# Designing a minibinder for a bacterial thioredoxin

The target is a bacterial thiol reductase thioredoxin.

Target sequence: MNMKPTVEIDEANFETEVLRSSQPVLVEFATGWSLPSMMLDGALDEIAAEFVDRLKVATVKLDRSPNLGLWYGIRCIPTMLYFVDGEVSIGIFGTTSKEAILSQLKPAISSRHMPEPNLINMTSTTKPQSYAP

Starting binder: PPLENPDIEAGLIIGRFAELMALYEAGEISPEEALRLFREAAAEKRETQREEAHRYARRRGLSPEMVEAALRRLDQALSEMERYLERLAA

This is the structural model for those sequences.
């Protein structure tokens, strides 16, 4: 009823809320009308509440922000992408349990580290990529 | 691989909308043509989604009320995309 613990993302706030976030961000790409996507909502709300100080949980509704789906090559829903310092670190595909999500994120959440700049590789950029084999 | 999970939906009406917008922005189709093509896809999606949603709900034991809520959300989303294209074609 009241405030959801998750953050709703669109093209206007994606850079601020995801790419420039000081916390890791678990971003769900979904729709409000897909039953598999709806089945994931409860698990994501629980994760957001439990980990409020360690990560942000965000949702992109692809029916309202289709260009974000194209930018990240989203071919199926729901898809969750885990962003760290503006880069995708982990991809989780399809609805699953809270426990399964946390199991896949657990090493990344527990291991807080700031990657040092790699001055040898100066061509690295934040470019659009498809998250597929 | 992402397709091993049976709870993955490859519903791509959103992709069709984005594709038509890209063609319009590139000057390859008119806004009227984008609207017409989207209406055809949306009509097909409305028709097929009901069966797909009921099939999924039977498999997962979900209530008919959840199916109807999802179908209402789909209708709203499709209507919003249609209205956007209608404004471009006006």
């Amino acid at each position: 009823m009241n405030m959801k613990p998750t953050v709703e993302i669109d093209e206007a706030n994606f850079e601020t809320e995801v790419l420039r976030s000081s916390q890791p961000v678990l971003v769900e790409f979904a729709t409000g009308w897909s039953l598999p996507s709806m089945m994931l909502d409860g698990a994501l709300d629980e994760i957001a509440a439990e980990f409020v100080d360690r990560l942000k949980v965000a949702t992109v509704k692809l029916d309202r922000s289709p260009n974000l789906g194209l930018w990240y090559g989203i071919r199926c829903i729901p898809t969750m992408l885990y962003f760290v310092d503006g880069e995708v670190s982990i991809g989780i595909f399809g609805t699953t349990s809270k426990e399964a999500i946390l199991s896949q994120l657990k090493p990344a959440i527990s291991s807080r580290h700031m990657p040092e700049p790699n001055l040898i590789n100066m061509t690295s950029t934040t470019k659009p990529q498809s998250y597929a084999p | 691989p992402p397709l091993e999970n049976p709870d993955i939906e490859a519903g791509l009406i959103i992709g069709r909308f984005a594709e038509l917008m890209a063609l319009y922005e590139a000057g390859e189709i008119s806004p009227e043509e984008a609207l017409r093509l989207f209406r055809e896809a949306a009509a097909e999606k409305r028709e097929t989604q009901r069966e797909e949603a009921h099939r999924y709900a039977r498999r997962r034991g979900l209530s008919p009320e959840m199916v109807e809520a999802a179908l209402r959300r789909l209708d709203q989303a499709l209507s919003e995309m249609e209205r956007y294209l209608e404004r471009l074609a006006a």

All structures and binding outcomes here are computed predictions, not measurements.

## Around target L35 and I74

The first candidate combines L62->V and E80->A. Binder L62, in a loop, rests against target L35 and M39, while binder E80, in helix 3, forms a salt bridge with target R64. The pair is predicted to be deleterious, and no reliable pose emerges. Either a shorter hydrophobic side chain or the lost charge could be responsible.

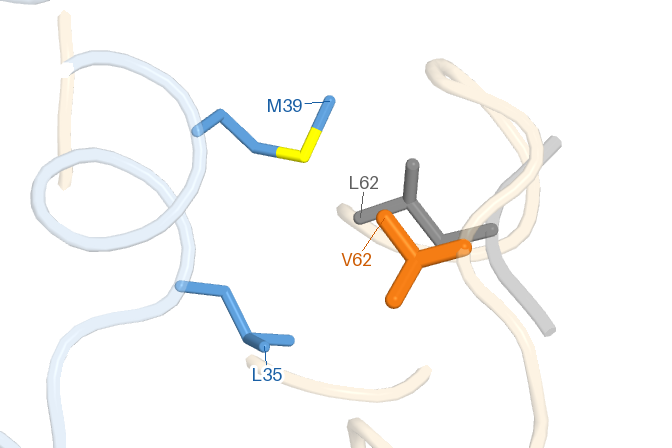
L62->V, with the old side chain gray, the new one orange, and target L35 and M39 blue. Here and below, any dashes link polar atoms that lie close in one sampled model; the text follows the consensus of the predictions, so the two can differ.

In binder helix 2, A53->S changes a residue that only grazes target L35. The edit is predicted to be neutral and is not kept. Serine makes the same marginal contact, so its hydroxyl probably has little to offer.

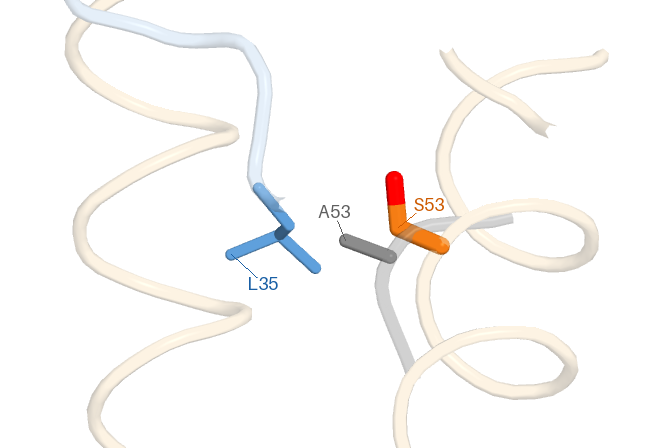
A53->S beside target L35.

G15->V adds a side chain in helix 1, where glycine has no lasting target contact. The calculation favors it, and it enters the working design. Valine brushes target I74, while binder L12 gains contact with target R75 and binder A18 with target P66. The added bulk may help by settling its neighbors against the target.

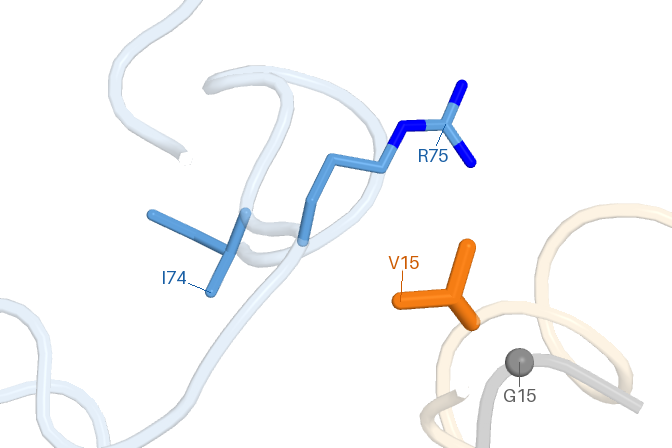
G15->V near target I74 and R75.

The next candidate pairs H54->Y, at a helix 2 position without steady target contact, with A70->S, at a helix 3 alanine lying against target W33 and L35. It is predicted to be beneficial, and both edits are kept. The tyrosine still makes no steady contact, but the serine hydrogen-bonds to the backbone of target W33 while staying against L35. Binder D7 also gains a backbone hydrogen bond with target T95 and loses contact with target P36.

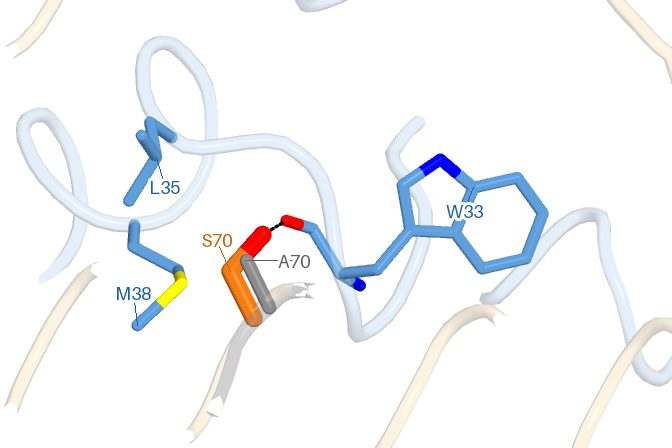
A70->S with target W33, L35 and M38.

L3->H and L12->F alter the binder's opening loop, where L3 touches target I92 and L12 lies along target R75, C76 and I77. This candidate is disfavored by the calculation. Histidine holds no steady contact and phenylalanine retains only target R75, although binder Y56 and R60 now reach target M39. Lost packing at either leucine could explain the result.

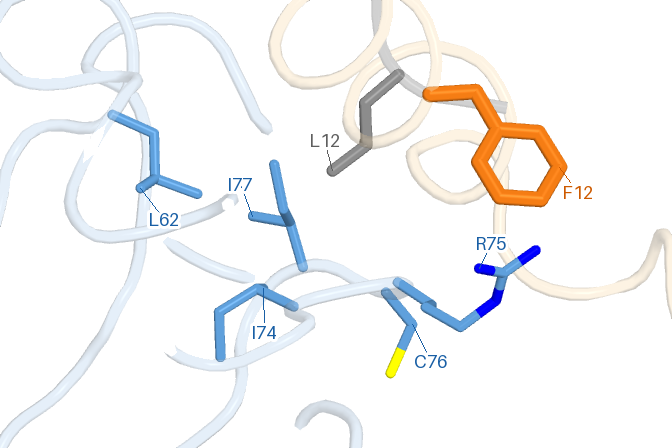
L12->F near target I74, R75, C76 and I77.

S70->A removes the binder hydroxyl that bonds to the backbone of target W33, leaving binder Y54 in place. The reversal is predicted to be deleterious. Alanine still touches target W33 and L35, which suggests that the hydrogen bond is what makes serine useful. Serine stays.

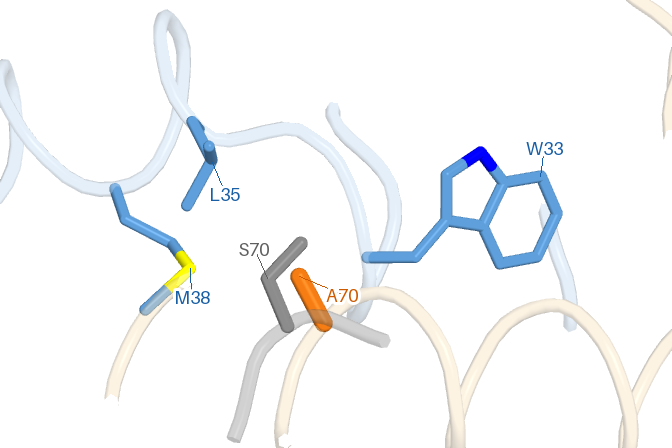
S70->A with target W33, L35 and M38.

## The binder's loops and their helical neighbors

I8->A trims a loop residue that touches target C76. The calculation is indifferent, and the working design keeps isoleucine. Alanine maintains the contact, so the larger side chain seems dispensable.

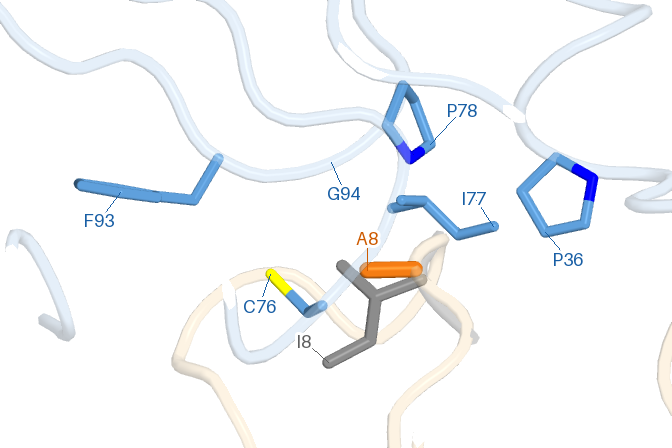
I8->A near target C76, F93 and G94.

L62->Q and L74->I replace binder leucines, the first against target L35 and M39, the second, in helix 3, against target W33. Together they are predicted to be strongly deleterious, leaving no dependable pose. Glutamine brings a polar amide to a greasy patch, and isoleucine branches close to the helix backbone; either might spoil the fit.

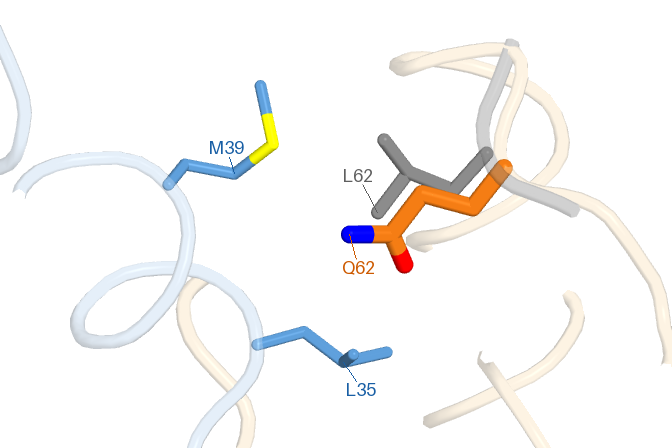
L62->Q, laid onto the earlier design's pose, with target L35 and M39.

Another candidate joins E9->S to L62->F. Binder E9, in the opening loop, hydrogen-bonds to target S34 and pairs backbone to backbone with target I77; binder L62 covers target L35 and M39. The calculation strongly disfavors the combination. Phenylalanine reaches target L35, M38 and M39, but the pose shifts, serine disengages, and the opening loop loses its hold on target C76 and T95. Extra hydrophobic contact apparently cannot make up for that loop's release.

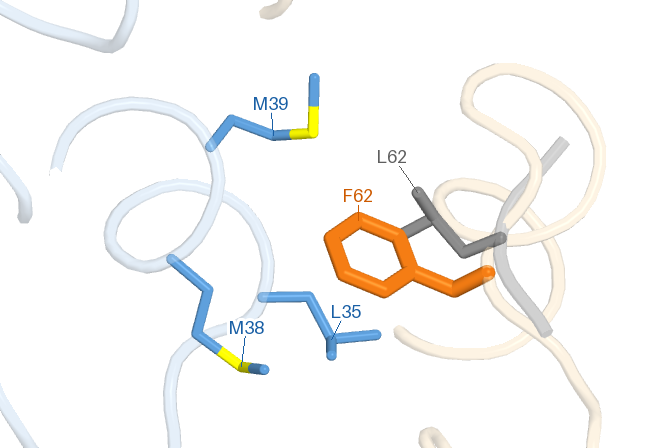
L62->F with target L35, M38 and M39.

E9->W replaces the same hydrogen-bonding glutamate, while A77->L enlarges a helix 3 residue touching target W33. This pair is predicted to be highly deleterious, and the binder cannot be placed with confidence. Lost polar bonding and crowding at either site are plausible causes.

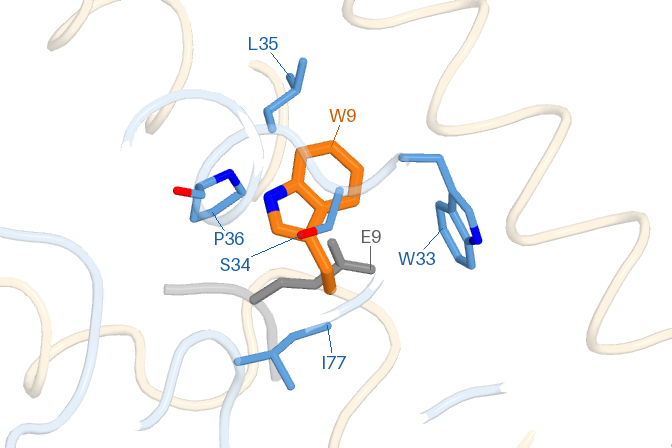
E9->W near target W33, S34 and I77.

L62->Y and L74->D return to the leucines facing target L35 and M39, and target W33, respectively. They are heavily disfavored by the calculation, with no trustworthy pose. Burying a carboxylate against tryptophan is probably costly, though the tyrosine may share the blame.

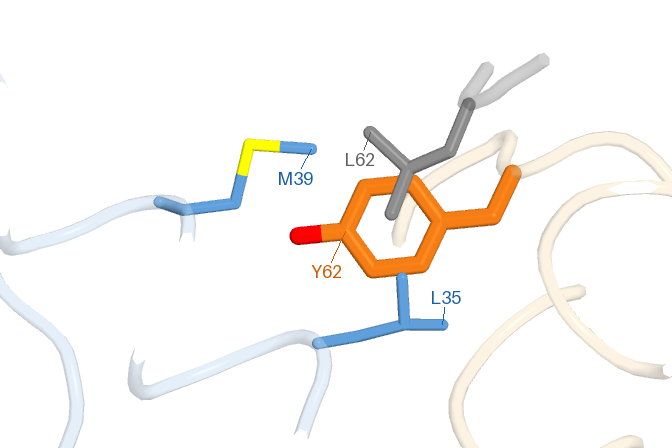
L62->Y beside target L35 and M39.

## Around target W33 and P66

I14->P changes a residue near the start of helix 1 that touches target W33, L62, D63 and P66. It comes with Y56->Q, at a helix 2 tyrosine against target L35 and P36. The candidate is predicted to be beneficial and becomes the working design. Proline keeps target W33, L62 and D63, and glutamine keeps target P36. Binder L12, V15 and R60 gain contact with target I74, G69 and M39, respectively, while binder I13 leaves target W33 and binder L62 leaves target M39. Proline often suits a helix's first turn and may steady the adjoining loop, but either edit could supply the gain.

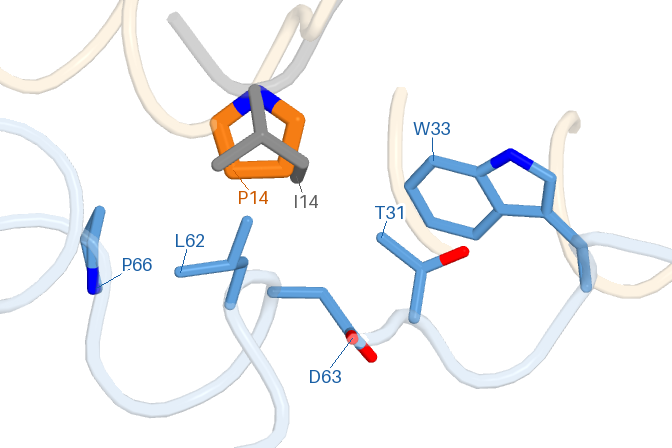
I14->P with target W33, L62, D63 and P66.

E9->L comes alone, at a binder glutamate that now hydrogen-bonds to target W33 and S34 as well as the I77 backbone. The predicted effect is strongly deleterious. Leucine makes no stable contact, and the backbone bond between binder D7 and target T95 disappears. The carboxylate probably anchors the loop so that its backbone can pair with the target's.

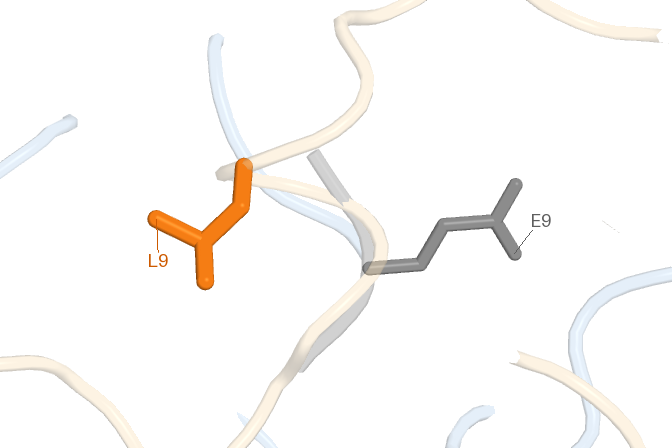
E9->L, with the old binder laid onto the new pose and no target residue near enough to draw.

I8->F alters the loop contact with target C76, and A18->N alters a helix 1 contact with target P66 and L70. The calculation strongly disfavors this candidate and finds no convincing pose. The ring may be too bulky, or the amide poorly suited to a nonpolar surface.

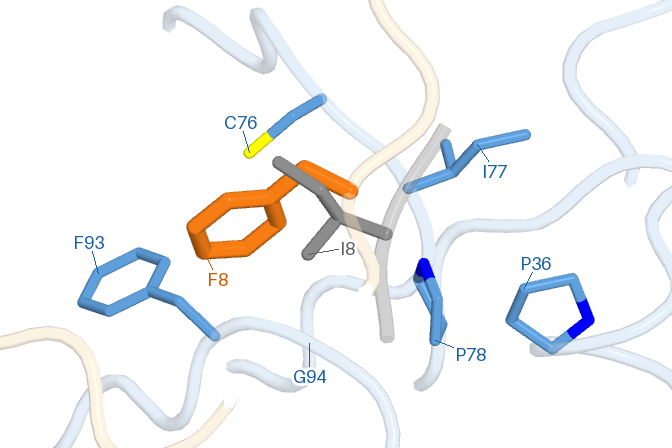
I8->F near target C76, P78 and F93.

A18->F and S70->W put aromatic rings in place of the alanine against target P66 and L70 and the serine bonded to target W33. They are predicted to be severely deleterious, and the pose is uncertain. Small residues at close contacts may leave no room for rings, and the serine hydroxyl is lost too.

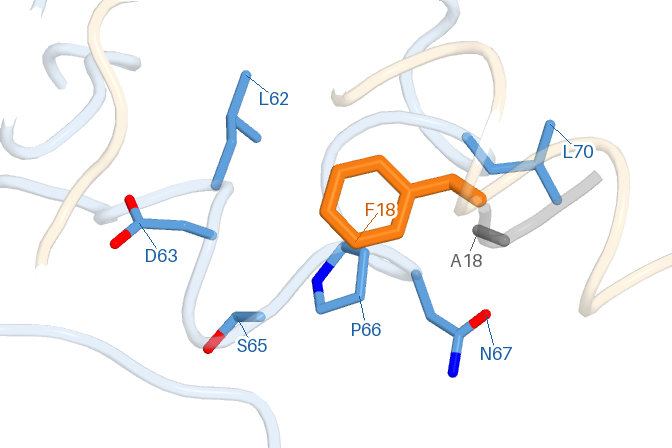
A18->F, laid onto the earlier design's pose, near target P66, N67 and L70.

P14->I restores isoleucine where proline meets target W33, L62 and D63, while F17->Y changes a helix 1 residue that skims target P66. This pair is strongly disfavored by the calculation. Tyrosine settles against target P66, but isoleucine misses target W33. Binder E9 loses its bond to target W33, and binder L12 and V15 release target I74 and G69. This fits an organizing role for proline, although the tyrosine's effect cannot be separated.

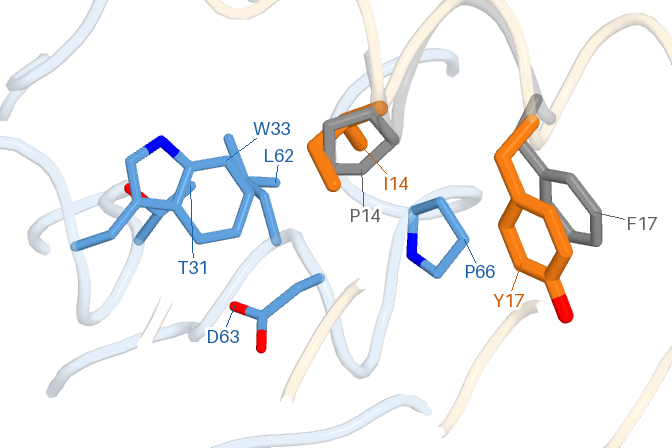
P14->I and F17->Y with target W33, L62, D63 and P66.

## The target's methionines and the interface rim

R60->N shortens a helix 2 residue lying against target M39. The calculation favors the edit, and it is carried forward. Asparagine keeps that contact, binder L62 regains target M39, and binder R73 stops packing against target G32. A smaller, uncharged neighbor may let the leucine approach the methionine.

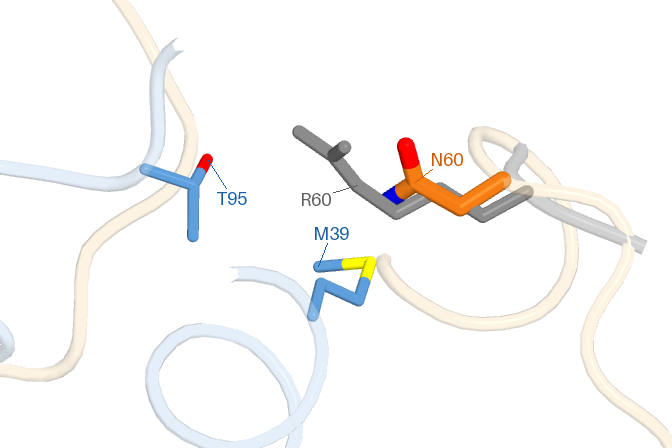
R60->N with target M39 and T95.

In helix 3, M66->I replaces a residue in only faint contact with target L35. It is predicted to be neutral, so methionine stays. Isoleucine meets target M38, a contact that seems to add little.

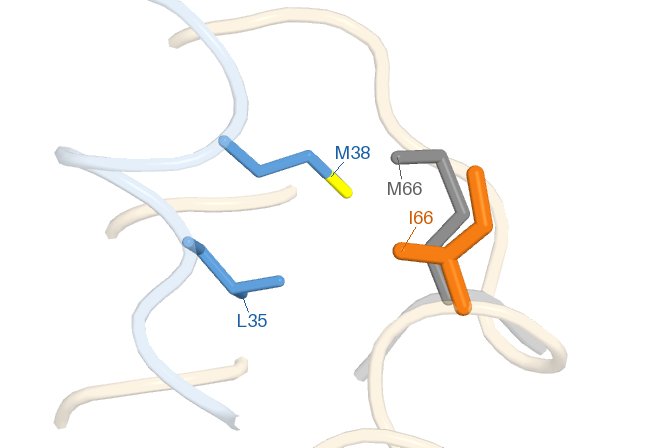
M66->I beside target L35 and M38.

A10->P changes a loop residue that grazes target R75 and C76, and F17->Y changes the light contact with target P66. The pair is predicted to be deleterious. Tyrosine again rests on target P66, but proline makes no steady contact, and binder D7 loses a hydrogen bond to target T95. Proline may restrict the loop unhelpfully, or the tyrosine may carry its own cost.

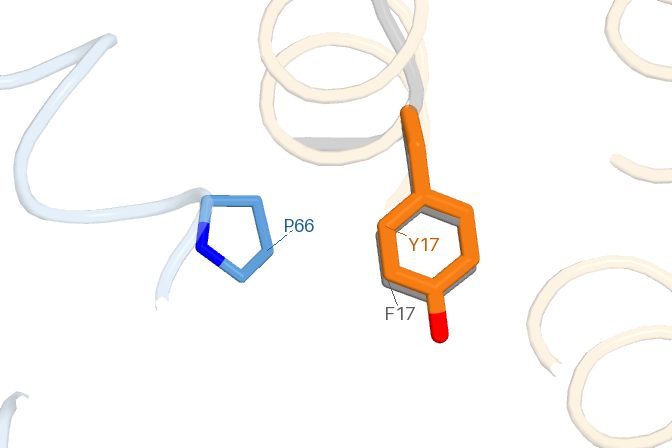
F17->Y beside target P66, with the old binder laid onto the new pose.

## The whole interface

The best design carries I14->P, G15->V, H54->Y, Y56->Q, R60->N and A70->S. The calculation strongly favors it over the start, and its interface is predicted with confidence.

Final binder: PPLENPDIEAGLIPVRFAELMALYEAGEISPEEALRLFREAAAEKRETQREEAYRQARRNGLSPEMVEASLRRLDQALSEMERYLERLAA

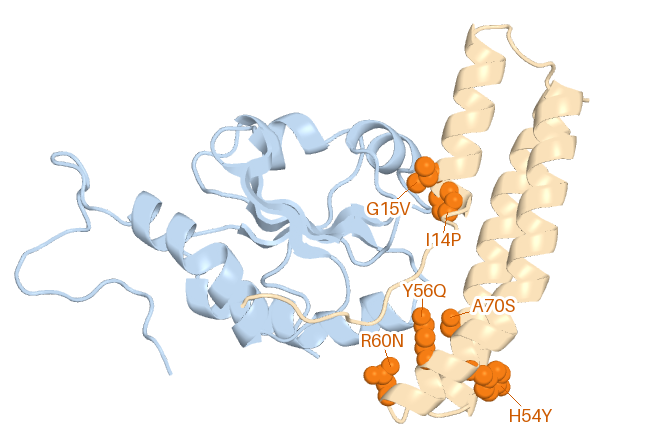
The final complex, with the target pale blue, the binder pale orange, and side chains that differ from the start as orange spheres.

The predictions favor a binder loop held by hydrogen bonds: glutamate at position 9 for target W33 and S34, with backbone pairing from positions 9 and 7 to target I77 and T95. They also favor serine at 70 for the target W33 backbone, valine over glycine at 15, and asparagine over arginine at 60. Proline at 14 and glutamine at 56 are supported as a pair.

Nonpolar packing completes the modelled interface, with binder L12 along target I74 to I77, binder L62 on target L35 and M39, binder L74 and A77 on target W33, and binder A18 on target P66 and L70. The predictions argue against replacing binder E9 or removing the hydroxyl at 70. More tentatively, since those edits come in pairs, they discourage polar residues at 62 and 74 and added bulk at 18, 70 and 77.